Q: The target is a Spore coat protein U domain-containing protein from Erythrobacteraceae.

Target sequence: MRKRTLGLAAAASGAVLAAPIAAEPVAFDASLLATCSLIVSDGALAPNTDYTSLSSENSGGAAATVTVTALGSDPTLSFGAPTITSTNDVSGISPQIRYTSLDGASQAYTSAQSTSTSSDLADVYTVHAKAEDPGGFAAGDYSIVTVVTCSG

Starting minibinder: QRHREYPKNVRLKNQEDFEDYVEYKKEFAEEFLKEEGMSEERREEVKEEFEEGMYELLEKWKENYGPGAWNHLLVKN

This is the structural model for those sequences.
């Protein structure tokens, strides 16, 4: 407002006398781009000798890898709770994942969603998966999946 | 957290600095992947994927910030 007491521009507070009021928003916007990218290479499961375990760590299995690259901020990775599907009934099976990374991230085997923060421009995660059935896995196809997402 | 060997607060001022960082991280990744038991073929594949990802990300960074992109590209330790 104000003037005369209107030399300051705040809220001309007085009466409104047919004066046109032109109020246009002046916006200050920012749009920061997510600078996080993931490259995934799948692993492989293998059974143990009595077929009570399917794991990437059993002989014949292989870890998956997740390569994360990010600029401008330290990204947070989210690994979804692992799920298992099969040509067989697996409705009693609780799959788990664990991971470690080049930059020192670590997560012990879990069946829950987990998060990890990368603290560098680039990191590489090694991901292992397992499922256990004391009664033994029948012949068939099995797949464990976790969905990894990256946000800055 | 795991130990990091790259110098603290290194500013990547130009393409050459960025390329040096990428090569440094590839060497560090090689050691990690060996410890994780990956085959030579897989380790090379991961390093190539890492390198491609870094350069794609750099291109996006430069599109967003133009010549000023290098003023703020800092490697943290």
């Amino acid at each position: 407002m104000r003037k005369r007491t209107l030399g300051l521009a705040a809220a001309a507070s007085g009466a409104v006398l047919a004066a046109p009021i032109a109020a246009e928003p002046v916006a200050f916007d920012a749009s920061l781009l997510a600078t996080c990218s993931l490259i995934v290479s799948d692993g492989a499961l293998a059974p143990n000798t009595d077929y009570t375990s399917l794991s990437s760590e059993n002989s014949g299995g292989a870890a998956a890898t997740v390569t994360v690259t990010a600029l401008g901020s330290d990204p947070t990775l989210s690994f979804g709770a692992p799920t298992i599907t099969s040509t067989n009934d697996v409705s009693g099976i609780s799959p788990q994942i664990r991971y470690t990374s080049l930059d020192g991230a670590s997560q012990a085997y879990t069946s829950a969603q987990s998060t990890s923060t990368s603290s560098d421009l680039a990191d590489v995660y090694t991901v292992h998966a397992k499922a256990e059935d004391p009664g033994g896995f029948a012949a068939g196809d099995y797949s464990i999946v976790t969905v990894v997402t990256c946000s800055g | 957290q795991r130990h990091r060997e790259y110098p603290k607060n290194v500013r990547l001022k130009n393409q050459e600095d960025f390329e040096d960082y990428v090569e440094y991280k590839k060497e560090f990744a090689e050691e990690f992947l060996k410890e994780e038991g990956m085959s030579e073929e897989r380790r090379e594949e991961v390093k190539e994927e890492f390198e491609e990802g870094m350069y794609e990300l750099l291109e996006k960074w430069k599109e967003n910030y133009g010549p000023g992109a290098w003023n703020h590209l800092l490697v943290k330790n």

A: All structures and outcomes here are computed predictions, and none has been measured.

Q: Binder Leu12, in a loop, grazes target Leu121, and Phe28, in helix 1, rests on target Leu102. Would you expect Leu12Ile/Phe28Tyr to destabilise the complex?

A: No, predicted stability stays about the same. Both conservative replacements keep their contacts, and the starting design remains the baseline.

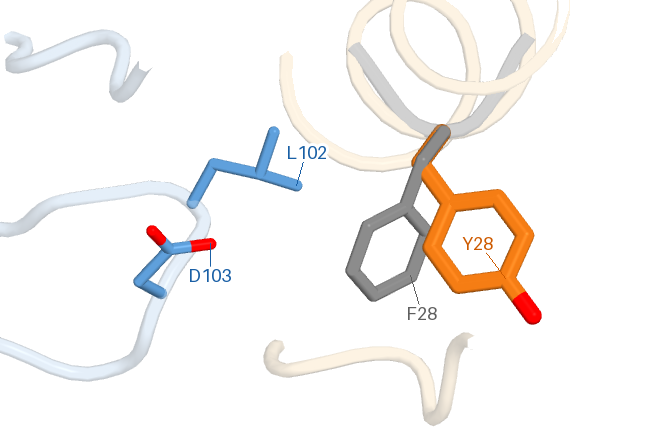
Phe28Tyr beside target Leu102 and Asp103, with the old side chain gray, the new one orange and target residues blue. Only one of the repeated predictions is pictured each time, with dashes for its possible hydrogen bonds; a bond that most other predictions lack is treated as absent in the text.

Q: Binder Trp61, in helix 2, lies against target Leu71 and Gly72. Does Trp61Val improve, impair or maintain binding?

A: It greatly improves predicted binding and becomes the baseline. Valine only brushes target Leu33 and Leu71, but binder Glu36 and Lys60 gain hydrogen bonds to target Thr126 and Thr35, respectively. Removing the bulky ring may let the helices settle better.

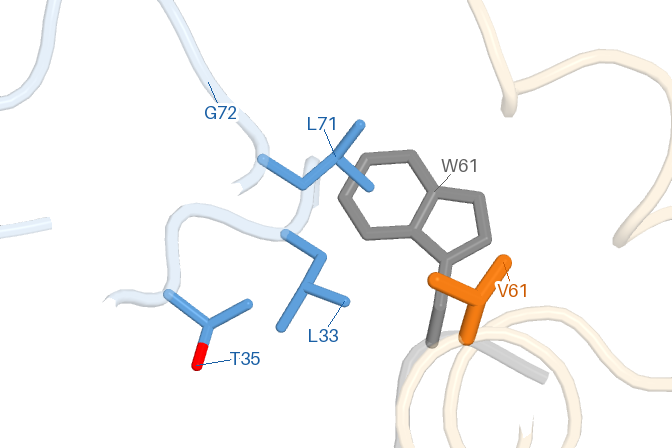
Trp61Val with target Leu33, Thr35, Leu71 and Gly72.

Q: Binder Ala29 sits just within reach of target Leu102, as does binder Gly53 of target Ile39 and Thr69. Would the Ala29Arg/Gly53Asn variant bind less well than the baseline?

A: Yes, far less well in the prediction. No reliable bound arrangement emerges, so contacts cannot explain it. Either larger side chain might crowd the interface.

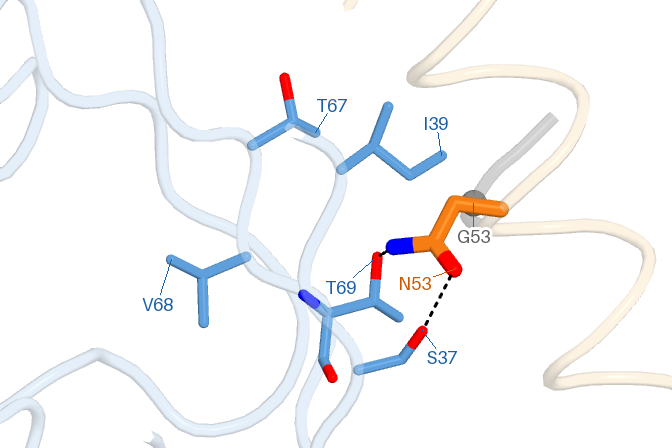
Gly53Asn with target Ile39, Thr67 and Thr69.

Q: Binder Phe28 now only skims target Leu102, while Asn64, in helix 2, meets target Leu33. Would Phe28Lys/Asn64His destabilise the complex?

A: No, it is predicted to stabilise it, and both replacements carry forward. Lys28 lies against target Leu102, and His64 keeps target Leu33 while hydrogen-bonding to the backbone and side chain of target Ser31. Those bonds may help, though neither replacement is tested alone.

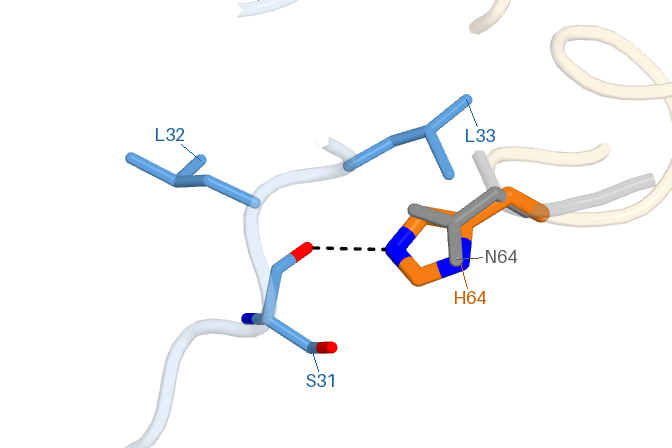
Asn64His with target Ser31, Leu32 and Leu33.

Q: Binder Tyr21, in helix 1, leans on target Leu121. Estimate how Tyr21Arg affects binding.

A: Predicted binding improves, making this the baseline. Arginine trades that packing for a salt bridge with target Asp120, so positive charge probably suits this acidic loop residue.

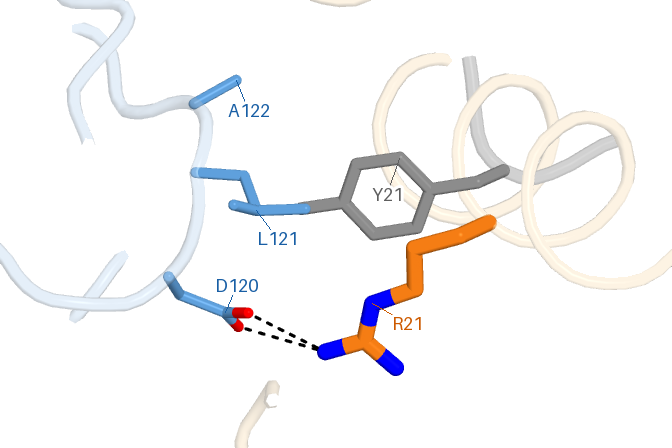
Tyr21Arg with target Asp120, Leu121 and Ala122.

Q: Binder Phe32, in helix 1, covers target Thr100, Ser101, Leu102, Val124 and Thr126. Binder Lys76, in a strand, hydrogen-bonds to target Ser119. Would Phe32Lys/Lys76Arg bind less well?

A: Yes, modelled binding is much weaker. Lys32 hydrogen-bonds to both threonines but loses target Val124, while Arg76 bonds to the backbone of target Ser119. Lost aromatic packing is a plausible cause, though the pairing leaves that open.

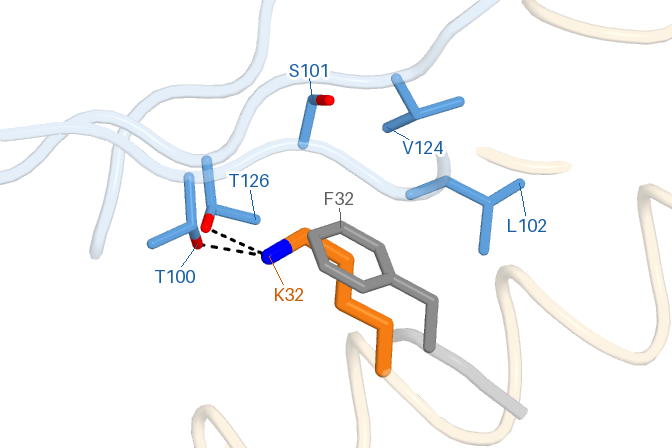
Phe32Lys with target Thr100, Leu102, Val124 and Thr126.

Q: Binder Lys28 contacts target Leu102, and binder Leu73, in a loop, grazes target Leu121. Would you expect Lys28Leu/Leu73Tyr to destabilise the complex?

A: Yes, predicted stability falls sharply. Leu28 keeps its partner and Tyr73 brushes target Leu71, which explains little. Binder Arg21 loses its salt bridge, hinting at a wider shift.

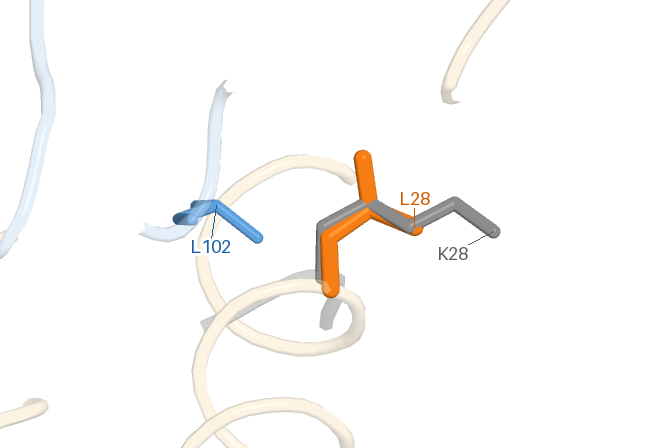
Lys28Leu beside target Leu102.

Q: Binder Arg21 pairs with target Asp120, and binder His64 engages target Ser31 and Leu33. Does Arg21Tyr/His64Lys improve, impair or maintain binding?

A: It is expected to impair it. Tyr21 hydrogen-bonds to target Asp120 and meets target Leu121, while Lys64 keeps the bonds to target Ser31 but stops packing against it. The missing salt bridge probably contributes, given the earlier gain from arginine alone.

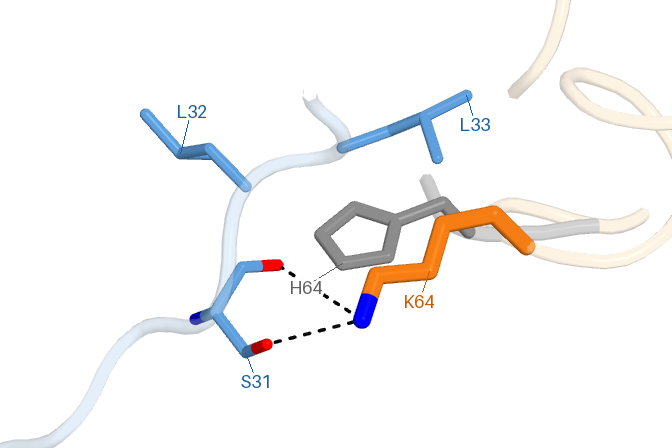
His64Lys with target Ser31, Leu32 and Leu33.

Q: Binder Tyr65, in helix 2, rests on target Leu33 and hydrogen-bonds to its backbone. Would Tyr65Phe bind less well?

A: Yes, weaker binding is predicted. The ring still packs, but without its hydroxyl the bond disappears, as does the one from binder His64 to the backbone of target Ser31. These bonds seem to secure this target loop.

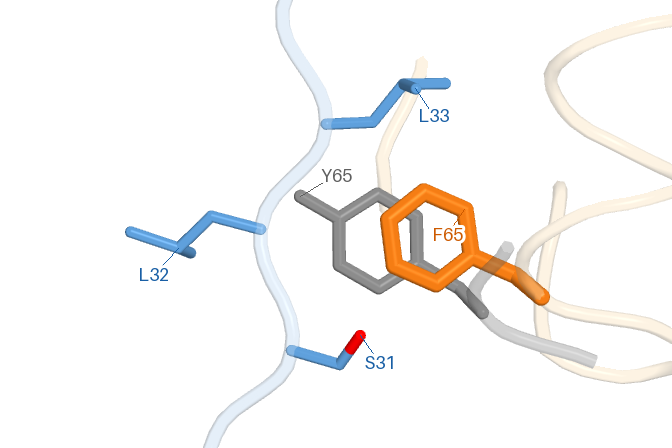
Tyr65Phe with target Ser31, Leu32 and Leu33.

Q: Binder His72, in a loop, hardly reaches target Leu71. Would His72Ile destabilise the complex?

A: Yes, computed stability drops. Isoleucine makes fuller contact with that leucine, so the local packing doesn't explain the loss.

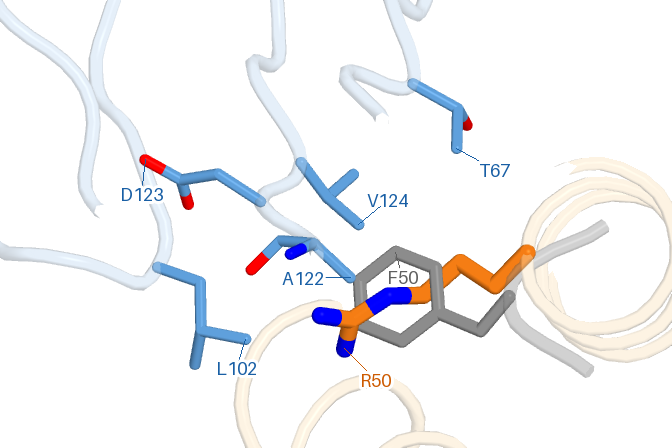
Phe50Arg with target Thr67, Leu102, Ala122, Asp123 and Val124.

Q: One variant belongs just ahead of His72Ile in the series, on the same baseline. Binder Phe50, in helix 2, nestles among target Thr67, Leu102, Ala122, Asp123 and Val124. Estimate the effect of Phe50Arg.

A: It greatly impairs predicted binding. Arginine loses target Leu102 and bonds to the backbone of target Ala122, while binder Lys25 loses that same bond and its salt bridge to target Asp103. The two positive side chains may compete. Neither Phe50Arg nor His72Ile carries forward.

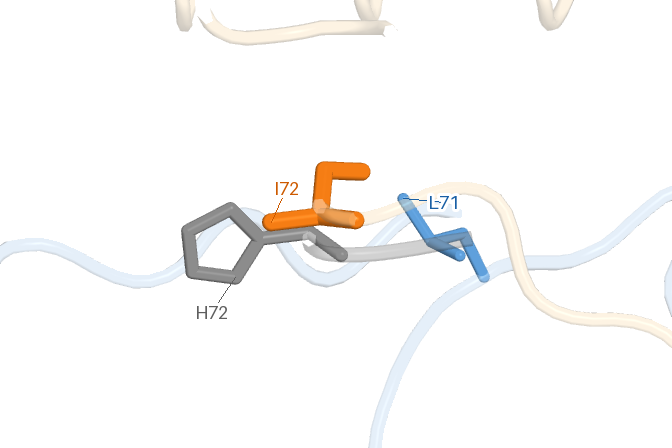
His72Ile beside target Leu71.

Q: Binder Lys25, in helix 1, forms salt bridges with target Asp103 and Asp120 and bonds to the backbone of target Ala122. Would Lys25Glu bind less well?

A: Yes, predicted binding weakens. Glutamate merely lies against target Ala122, and binder Arg21 loses its salt bridge too. The aspartates probably repel the new negative charge.

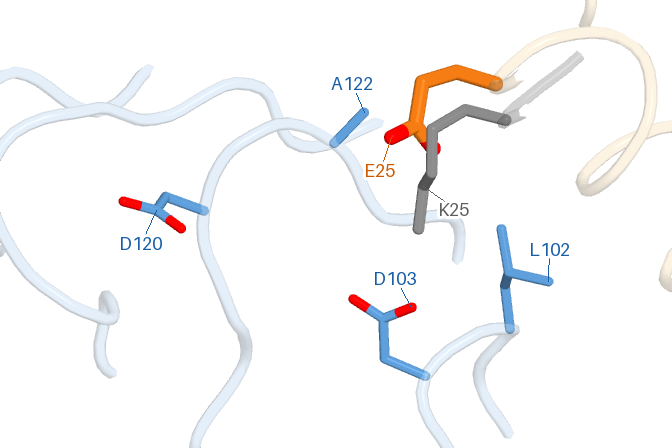
Lys25Glu with target Asp103, Asp120 and Ala122.

Q: Binder Phe32 spans the target patch around Leu102 and Val124. Would you expect Phe32His to destabilise the complex?

A: Yes, a large destabilisation is predicted. Histidine hydrogen-bonds to target Thr126 but, like lysine, loses target Val124. Polar bonds apparently cannot replace a broad hydrophobic ring here.

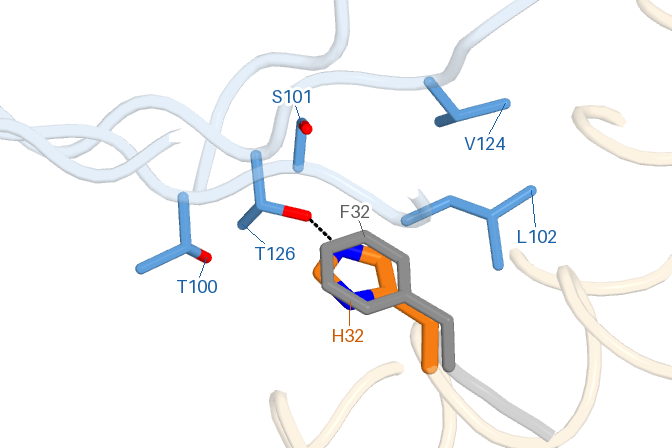
Phe32His with target Thr100, Leu102, Val124 and Thr126.

Q: Binder Phe50 fills the space by target Thr67, Leu102 and Ala122 to Val124, and binder Val75, in a strand, touches target Leu121. Does Phe50Tyr/Val75Met improve, impair or maintain binding?

A: It impairs modelled binding. Met75 keeps its contact, but Tyr50 loses target Leu102 and Asp123, and binder Lys25 lets go of target Ala122. The added hydroxyl may fit poorly, although methionine could share the blame.

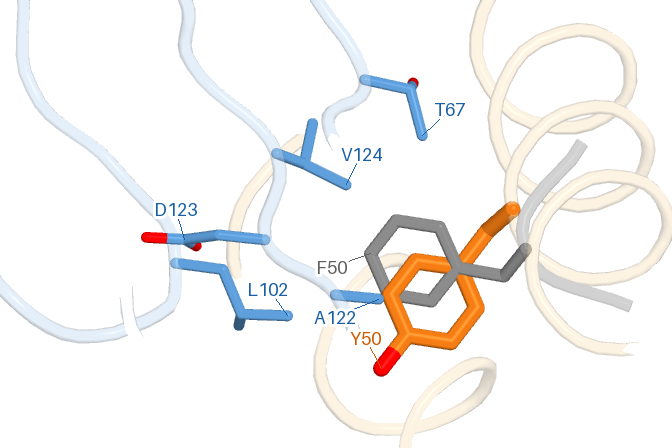
Phe50Tyr with target Thr67, Leu102, Ala122, Asp123 and Val124.

Q: Binder Ala29, in helix 1, lightly touches target Leu102 and Val124. Would Ala29Leu bind less well?

A: No, it is predicted to bind about as well, and the baseline stays. Leucine packs against both, but binder Lys25 loses target Ala122 and binder Lys28 loses target Leu102, so gains and losses may cancel.

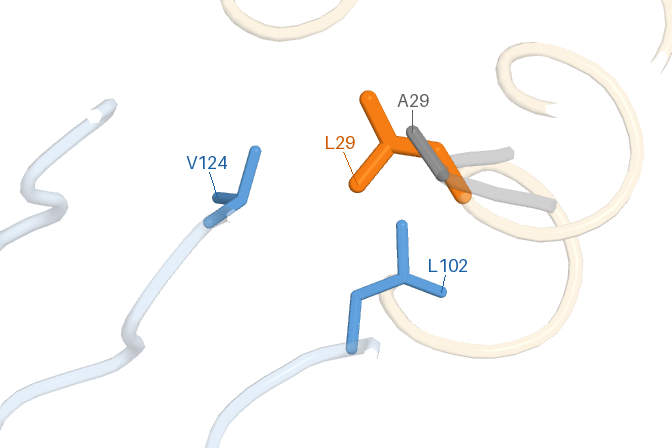
Ala29Leu with target Leu102 and Val124.

Q: Binder Lys25 bridges target Asp103 and Asp120, and shares target Ala122 with binder Phe50. Would Lys25His/Phe50Arg destabilise the complex?

A: No, predicted stability is about the same, leaving the baseline unchanged. His25 only rests on target Ala122, while Arg50 hydrogen-bonds to target Thr69 and the backbones of target Val68 and Asp123. Since Phe50Arg alone fares far worse, removing the lysine's charge may let arginine settle.

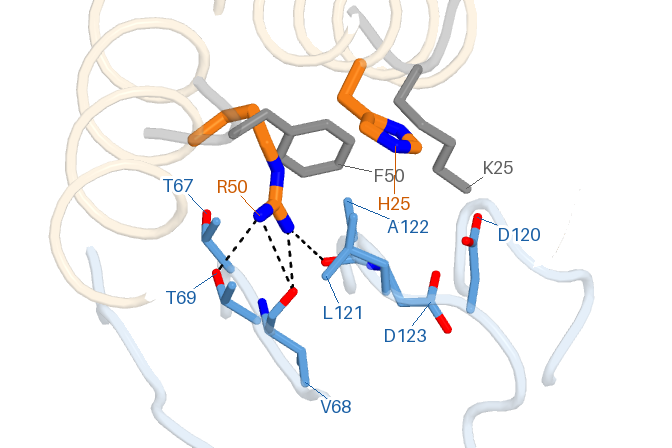
Lys25His/Phe50Arg with target Val68, Thr69, Asp120, Ala122 and Asp123.

Q: Which variant is best overall?

A: Tyr21Arg/Phe28Lys/Trp61Val/Asn64His, which is predicted to bind far better than the start.

Its sequence: QRHREYPKNVRLKNQEDFEDRVEYKKEKAEEFLKEEGMSEERREEVKEEFEEGMYELLEKVKEHYGPGAWNHLLVKN

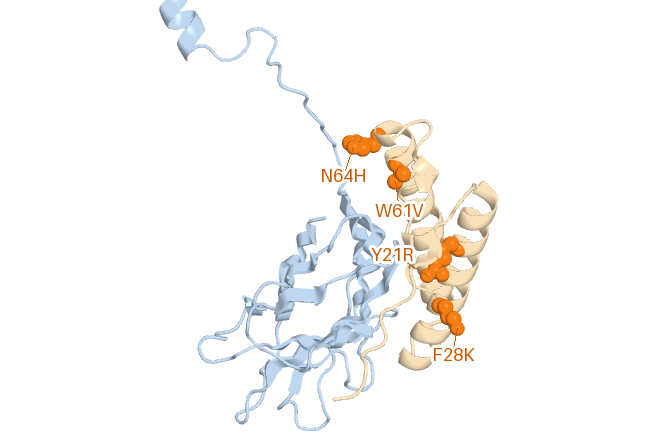
The whole final complex, with the target pale blue, the binder pale orange and side chains that differ from the start as orange spheres.

Q: What does this target want from a binder?

A: The predictions favor hydrophobic rings at binder positions 32 and 50, covering target Leu102 and Val124. Beside them, they favor positive side chains: binder Arg21 facing target Asp120, and binder Lys25 reaching both that residue and target Asp103. Near the target loop from Ser31 to Leu33, they favor a compact binder Val61, with binder His64 and Tyr65 supplying hydrogen bonds.

On the binder, they disfavor polar residues at 32, negative charge at 25, tryptophan at 61, isoleucine at 72 and loss of the hydroxyl at 65. Arg50 fares poorly alongside Lys25, as do the pairs Ala29Arg/Gly53Asn and Lys28Leu/Leu73Tyr on their baselines. An extra contact alone is no guarantee of better predicted binding.